Design review of a nanobody against ribosome hibernation promoting factor

The starting design is a 117-residue nanobody modelled against a helical face of ribosome hibernation promoting factor from Gammaproteobacteria.

Target: MRIDISGHQMDVTQALRDCVNDKLGKLSKHFEQHLDARVILSVDKLDQKAEATLHTPGKTLYADAIASDMYAAIDLLIDKLDRLVLKQKEKTKDHHRGDSAARSDSFG

Starting design: EVQLVESGGGLVQTGGSLRLSCTASGSLSSFRAMGWYRQVPGTQYELVAGIGRFGSTDYEDSVKGRFTISRDNAKNTLYLQMNSLKPEDTGMYYCAGLLRGSEDLSWGQGTQVTVSS

Structure prediction before any mutation:
Amino acid sequence: MRIDISGHQMDVTQALRDCVNDKLGKLSKHFEQHLDARVILSVDKLDQKAEATLHTPGKTLYADAIASDMYAAIDLLIDKLDRLVLKQKEKTKDHHRGDSAARSDSFG
Amino acid sequence: EVQLVESGGGLVQTGGSLRLSCTASGSLSSFRAMGWYRQVPGTQYELVAGIGRFGSTDYEDSVKGRFTISRDNAKNTLYLQMNSLKPEDTGMYYCAGLLRGSEDLSWGQGTQVTVSS
Repeated sequence: MRIDISGHQMDVTQALRDCVNDKLGKLSKHFEQHLDARVILSVDKLDQKAEATLHTPGKTLYADAIASDMYAAIDLLIDKLDRLVLKQKEKTKDHHRGDSAARSDSFG
Repeated sequence: EVQLVESGGGLVQTGGSLRLSCTASGSLSSFRAMGWYRQVPGTQYELVAGIGRFGSTDYEDSVKGRFTISRDNAKNTLYLQMNSLKPEDTGMYYCAGLLRGSEDLSWGQGTQVTVSS
């Protein structure tokens, strides 16, 4: 996974870069494709915003989160991205069961 | 390996309510995310509601405002409160979770929900 991290109205510290790289890097194993991620961290008054755009060859996925603390915003962003993994997996149950139409009611 | 067991399904009239429970054989903190899926007869599996490790939630548009996902870590139990049920909510409901370090979901066996008109 390639991760591009930038700040808007803020400087991105090495600590923040390490946090994003560690947590987002752990997501890449759940996507079957090469994944590019663009992460933007921004500050507006008291709001800390973390947003991510994940690019795959067939689609682009987006999530954002806001909190009063940037590390909390990143955690909420990761929660949303993990839920995108759940959405991606809604066809995995069909694939696991889908040997053929004649076997759709069979359970092991 | 963590097992998930659903309960709380049944037959209910339109407008009624059910609360589904999903009990894990291990700690729920082992999951990065959990959710409820349903298979409506003649359709693919659909993620109905999801909850993240830090408590954030998301819902399928057709159930927003009617369904509430929650978890009780002390009881190792995930819940789905289903209100204002409609016949189109009929289906087999599955609890599932994404374990840390796993590439696949852990799935329960399912519980049937039938909503009569």

The binder's CDR2 hydrogen bonds to target D79 and R83, largely through its backbone. In CDR1, R32 forms a salt bridge with target D82, while L98 of CDR3 rests against target H30 and V85. Framework residues Y37, Y45 and L47 extend the interface along the target from L86 to K93. All structures and outcomes here come from computation, and none is measured in an assay. Each candidate is built on and compared with the incumbent, the best design so far.

1. T57I+E103Y in the binder is expected to leave affinity about where it is. Binder E103 gives up a backbone hydrogen bond to target K89, and the tyrosine lies against target K26, K29 and H30, bonding to H30 through its backbone. Binder I57 finds no consistent partner. The pose shifts, with gains and losses elsewhere that may cancel. The starting design remains the incumbent.

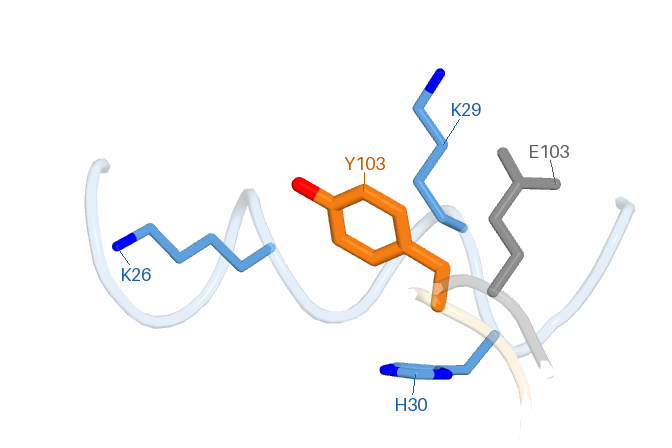
Binder E103Y beside target K26, K29 and H30, with the old side chain gray, the new one orange and target residues blue. Dashes in these pictures mark polar contacts in a single prediction; the discussion ignores those that don't recur across predictions.

2. With G55R+E103N in place, the binder is predicted to hold the target about as well as before. Binder N103 keeps the backbone hydrogen bond to target K89, which needs no particular side chain. Binder R55 loses glycine's backbone bond to target D79 and only grazes that residue, so the opposite charges yield no salt bridge. Neither edit is kept.

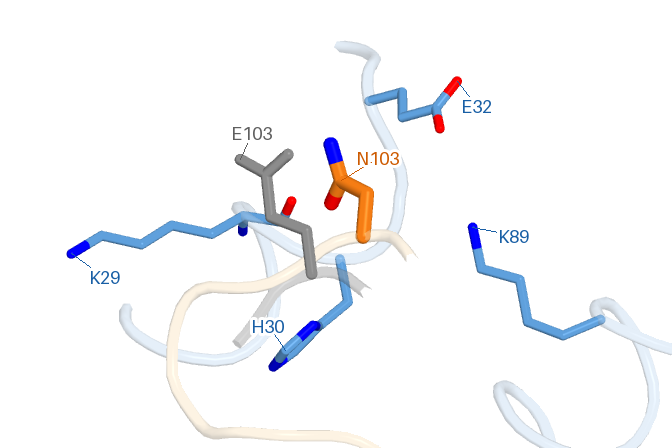
Binder E103N with target K29, H30, E32 and K89.

3. The predicted outcome of I51Y+S56P is a large loss of binding. In the incumbent, binder S56 hydrogen bonds to target D79 and R83, while I51 only brushes R83. The candidate cannot be placed reliably and is dropped. Proline removes both the hydroxyl and the backbone NH, and tyrosine may crowd the base of the loop, so either could unsettle CDR2.

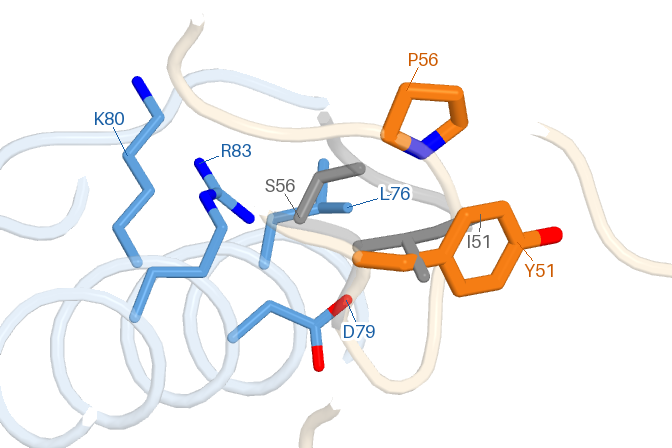
Binder I51Y+S56P laid onto the incumbent's pose, with target L76, D79, K80 and R83.

4. The G52H+G55L pair sharply reduces predicted affinity and is not kept. Binder G52 lies just within reach of target D79 and R83, and the G55 backbone bonds to D79. No dependable pose emerges after the edits. Since position 55 accepts arginine in candidate 2, the likelier problem is a histidine ring where the loop has little room.

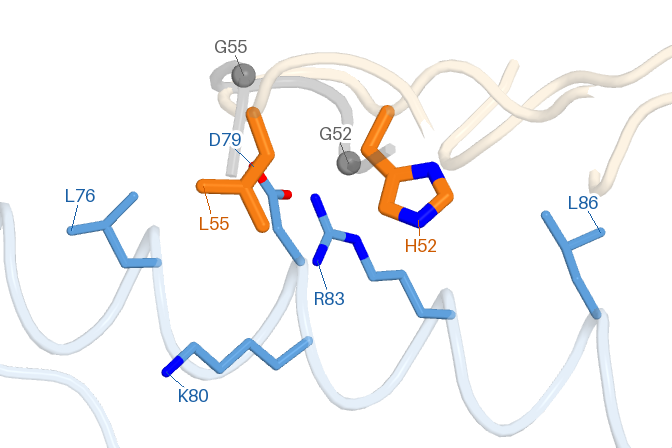
Binder G52H+G55L with target L76, D79, K80, R83 and L86.

5. For F54N+G101S, we'd expect binding on par with the incumbent's. Binder F54 packs against target D75 and D79, whereas asparagine makes only glancing contact, and position 101 loses its faint touch on target K29. Several hydrogen bonds disappear, but new contacts, including a salt bridge from binder D58 to target R83, may compensate. The incumbent stays.

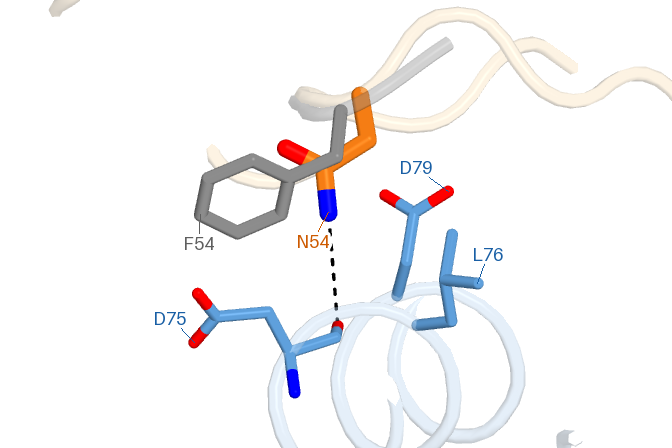
Binder F54N with target D75, L76 and D79.

6. The sequence containing R32K+L98V is predicted to bind more loosely and is set aside. Binder R32 and L98 both meet target H30, with R32 also pairing with target D82 and L98 touching target V85. The new contacts are uncertain. Lysine keeps the charge and valine the hydrophobic character, which suggests that reach or shape matters at one or both positions.

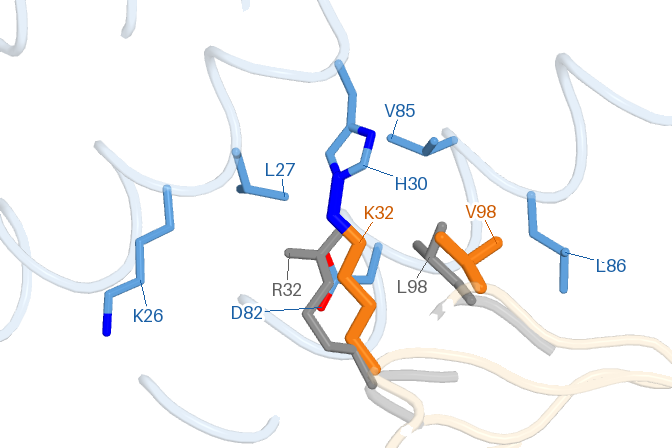
Binder R32K+L98V with target K26, L27, H30, D82, V85 and L86.

7. G35T+G101Y is expected to lower affinity greatly. Both binder glycines make marginal contact, G35 with target L86 and G101 with target K29, and the candidate has no trustworthy pose. A branched side chain at 35 may take up space that the target's leucine needs, although the tyrosine could also be responsible. Both edits are dropped.

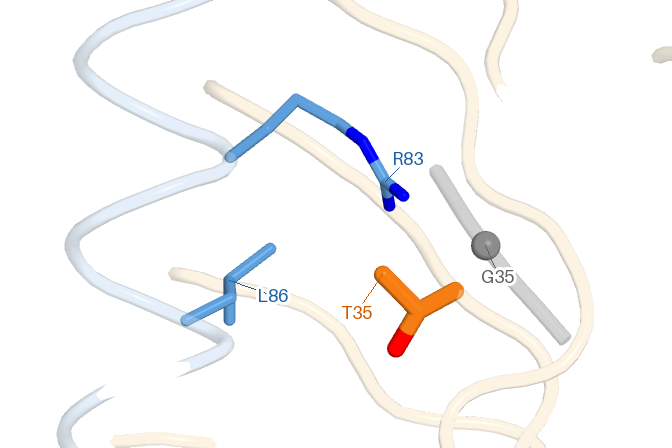
Binder G35T with target R83 and L86.

8. With F54W+L98A in place, the binder is predicted to bind worse, and the incumbent stands. Tryptophan enlarges the ring beside target D75 and D79, while alanine removes most of the side chain that meets target H30 and V85. The resulting pose is uncertain. Candidate 6 also shortens binder L98, making lost packing a reasonable suspect, though neither candidate isolates it.

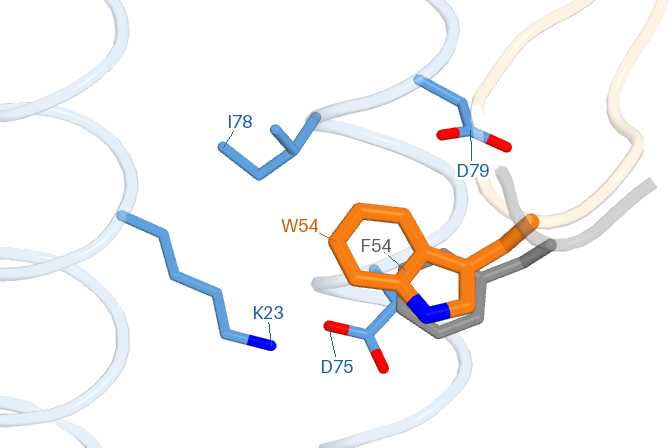
Binder F54W with target K23, D75, I78 and D79.

9. The computed outcome of G35D+D104L is a large loss of binding. Binder G35 and D104 only skim target L86 and K89, respectively, and their replacements cannot be placed with confidence. Aspartate at 35 would put charge and bulk beside a hydrophobic residue, consistent with the crowding proposed for threonine. Losing the charge at 104 may also contribute. Neither edit is kept.

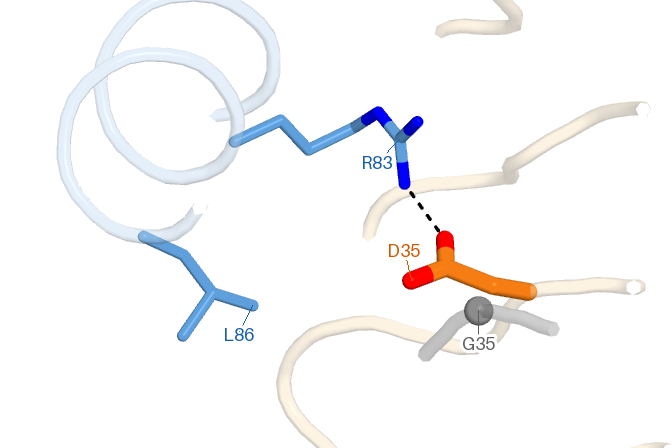
Binder G35D with target R83 and L86.

10. The R53S+S56H pair enhances predicted affinity. Binder S53 retains the backbone hydrogen bond to target D79. Binder H56 trades serine's hydrogen bonds for a backbone bond to D79 and packing against target D79 and K80. As the pose shifts, binder D58 gains a salt bridge with target R83, and binder R32 loses its hydrogen bond to target H30. The ring may seat CDR2 better, but the credit belongs to the pair, and this candidate becomes the incumbent.

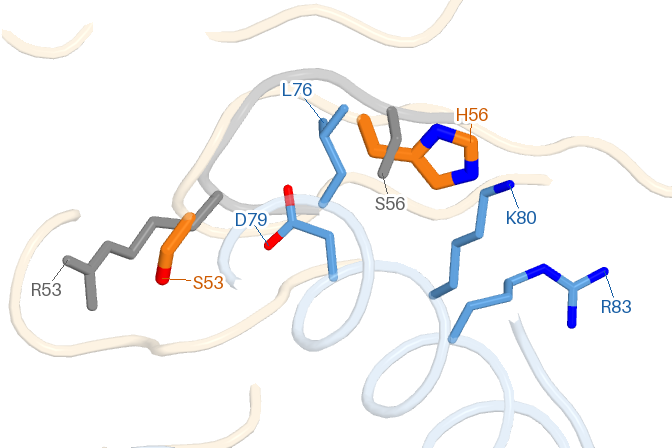
Binder R53S+S56H with target L76, D79, K80 and R83.

11. For L98P+S102T, we'd expect much weaker binding than the incumbent's. Both binder positions engage target H30, L98 by packing and S102 through a backbone hydrogen bond. Without a reliable pose the cause is conjecture, but proline could both remove the leucine's packing and distort CDR3. The edits are discarded.

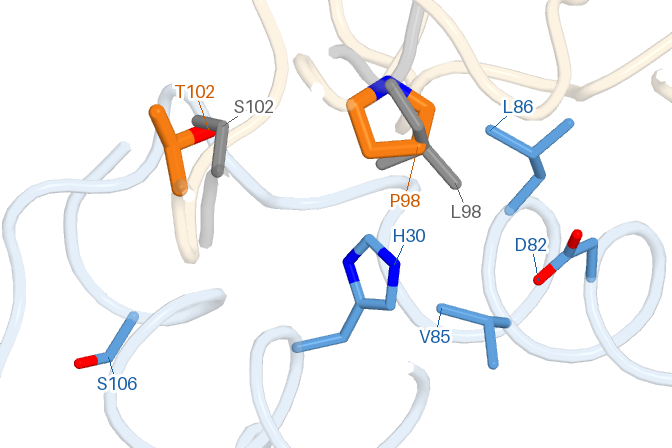
Binder L98P+S102T with target H30, D82, V85 and L86.

12. The sequence containing A33R+F54N is predicted to bind far more loosely and is not kept. Binder A33 fits against target D82 and L86, and binder F54 against target D75 and D79. The candidate's own contacts are unresolved. F54N is tolerated in candidate 5, albeit in another background, so suspicion falls on arginine in a space suited to a methyl group.

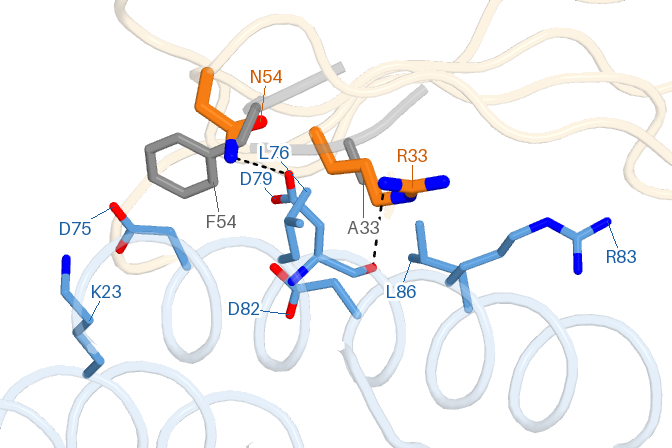
Binder A33R+F54N with target D75, D79, D82, R83 and L86.

13. G50R+L105T is expected to lower affinity steeply, leaving the incumbent in place. Binder G50 lightly touches target L86, and binder L105 lies along target K89. No convincing pose remains. Arginine may crowd L86 and bring positive charge near target R83, while threonine offers the lysine less hydrophobic surface. The two effects cannot be separated.

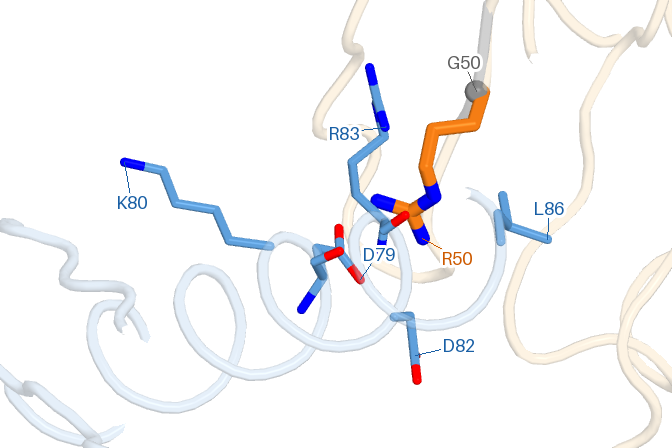
Binder G50R laid onto the incumbent's pose, with target D79, K80, D82, R83 and L86.

14. With F54Y+D58Y in place, the binder is predicted to bind better. Binder Y54 keeps phenylalanine's contacts with target D75 and D79 and also reaches target K23 and I78. Binder Y58 still packs against target R83, without aspartate's salt bridge. The pose shifts, and the bridge from binder E60 to target K87 also goes. Broader aromatic packing appears to outweigh these ion pairs, and both edits enter the incumbent.

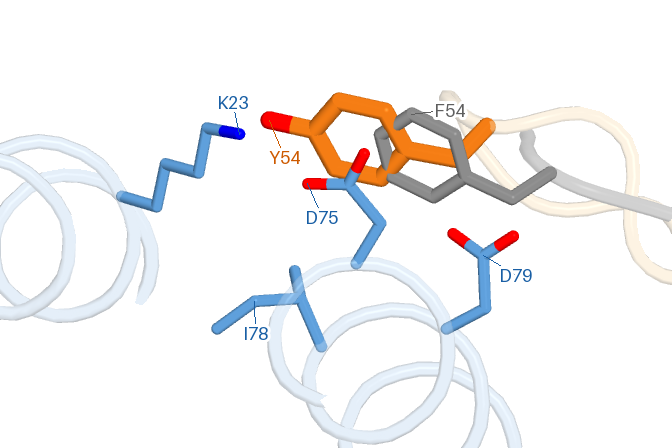
Binder F54Y with target K23, D75, I78 and D79.

15. The predicted outcome of S53A+Y58F is a gain in binding. Each edit removes a hydroxyl. The backbone of binder A53 now bonds to target D82 as well as D79, and binder F58 stays against target R83. In the shifted pose, binder Y59 adds a backbone bond to R83, while binder R32 loses packing against D82 but keeps the salt bridge. The less polar pair may let CDR2 settle closer. Both edits are carried forward.

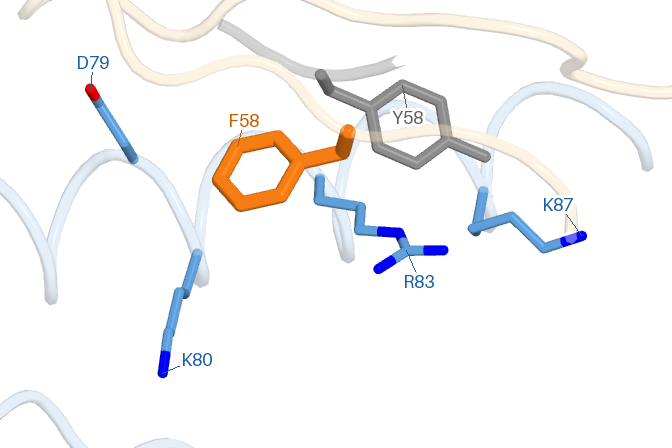
Binder Y58F with target D79, K80, R83 and K87.

16. The F58Y+L105P pair greatly reduces modelled affinity and is dropped. Binder Y58 and P105 still meet target R83 and K89, respectively, though the backbone bond from binder Y59 to R83 disappears. These contacts hardly explain so large a fall. Tyrosine at 58 is part of the gain in candidate 14, so proline constraining CDR3 is the likelier cause.

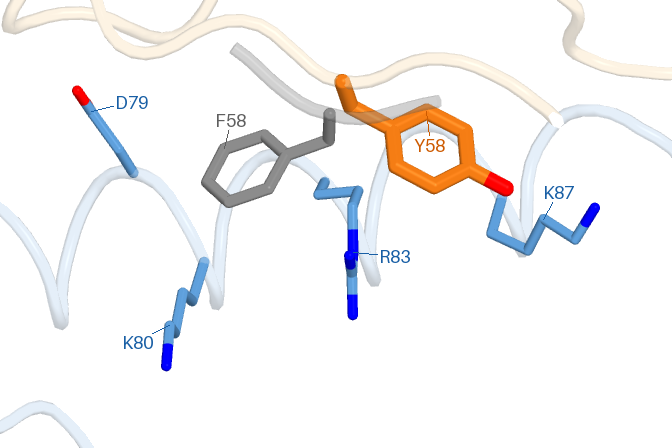
Binder F58Y with target D79, K80, R83 and K87.

17. For R32Q+L98R, we'd expect far weaker binding than the incumbent's. Binder R32 touches target L27 and pairs with D82, while binder L98 sits among target H30, V85 and L86. The candidate's placement is unreliable, but glutamine cannot form the salt bridge, and arginine at 98 would bring charge to a largely hydrophobic patch. Either could account for the loss, and neither is kept.

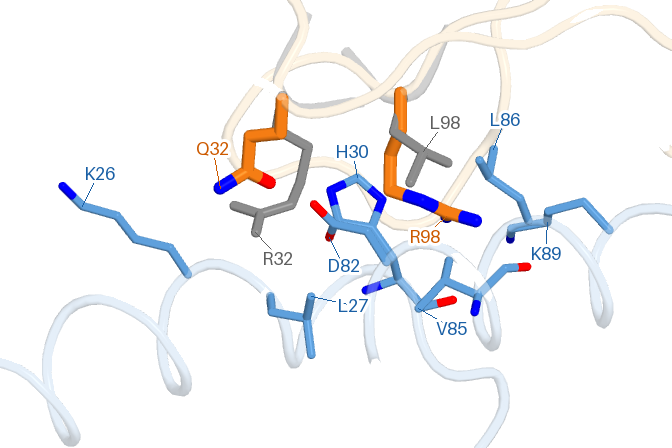
Binder R32Q+L98R laid onto the incumbent's pose, with target L27, H30, D82, V85 and L86.

The best design overall is candidate 15, which carries R53A+F54Y+S56H+D58F relative to the start. It is predicted to bind far better than the starting design, and its interface is modelled with confidence.

Final design: EVQLVESGGGLVQTGGSLRLSCTASGSLSSFRAMGWYRQVPGTQYELVAGIGAYGHTFYEDSVKGRFTISRDNAKNTLYLQMNSLKPEDTGMYYCAGLLRGSEDLSWGQGTQVTVSS

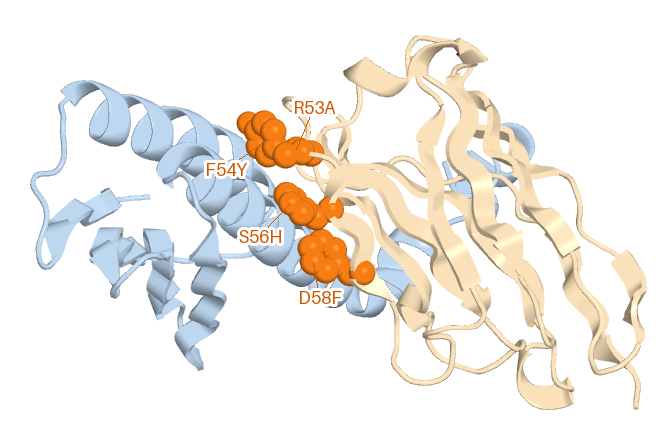
The whole final complex, with the target pale blue, the binder pale orange and side chains that differ from the start as orange spheres.

The predictions favor a binder whose CDR2 backbone hydrogen bonds to target D79, D82 and R83. The preferred side chains on that loop are a small one at 53, tyrosine at 54 reaching target K23 and I78, histidine at 56 against target L76 and D79, and phenylalanine at 58 against target R83. Elsewhere they favor keeping binder R32 paired with target D82, binder L98 on target H30, V85 and L86, and binder L105 along target K89. Framework Y37, Y45 and L47 also carry the interface, but no edit tests them.

The predictions disfavor larger or charged side chains at binder A33, G35, G50 and G52, which appear to leave room for the target helix. They also disfavor proline at binder 56, 98 or 105, and every tested replacement of L98. Because all edits come in pairs, these preferences for single positions remain inferences.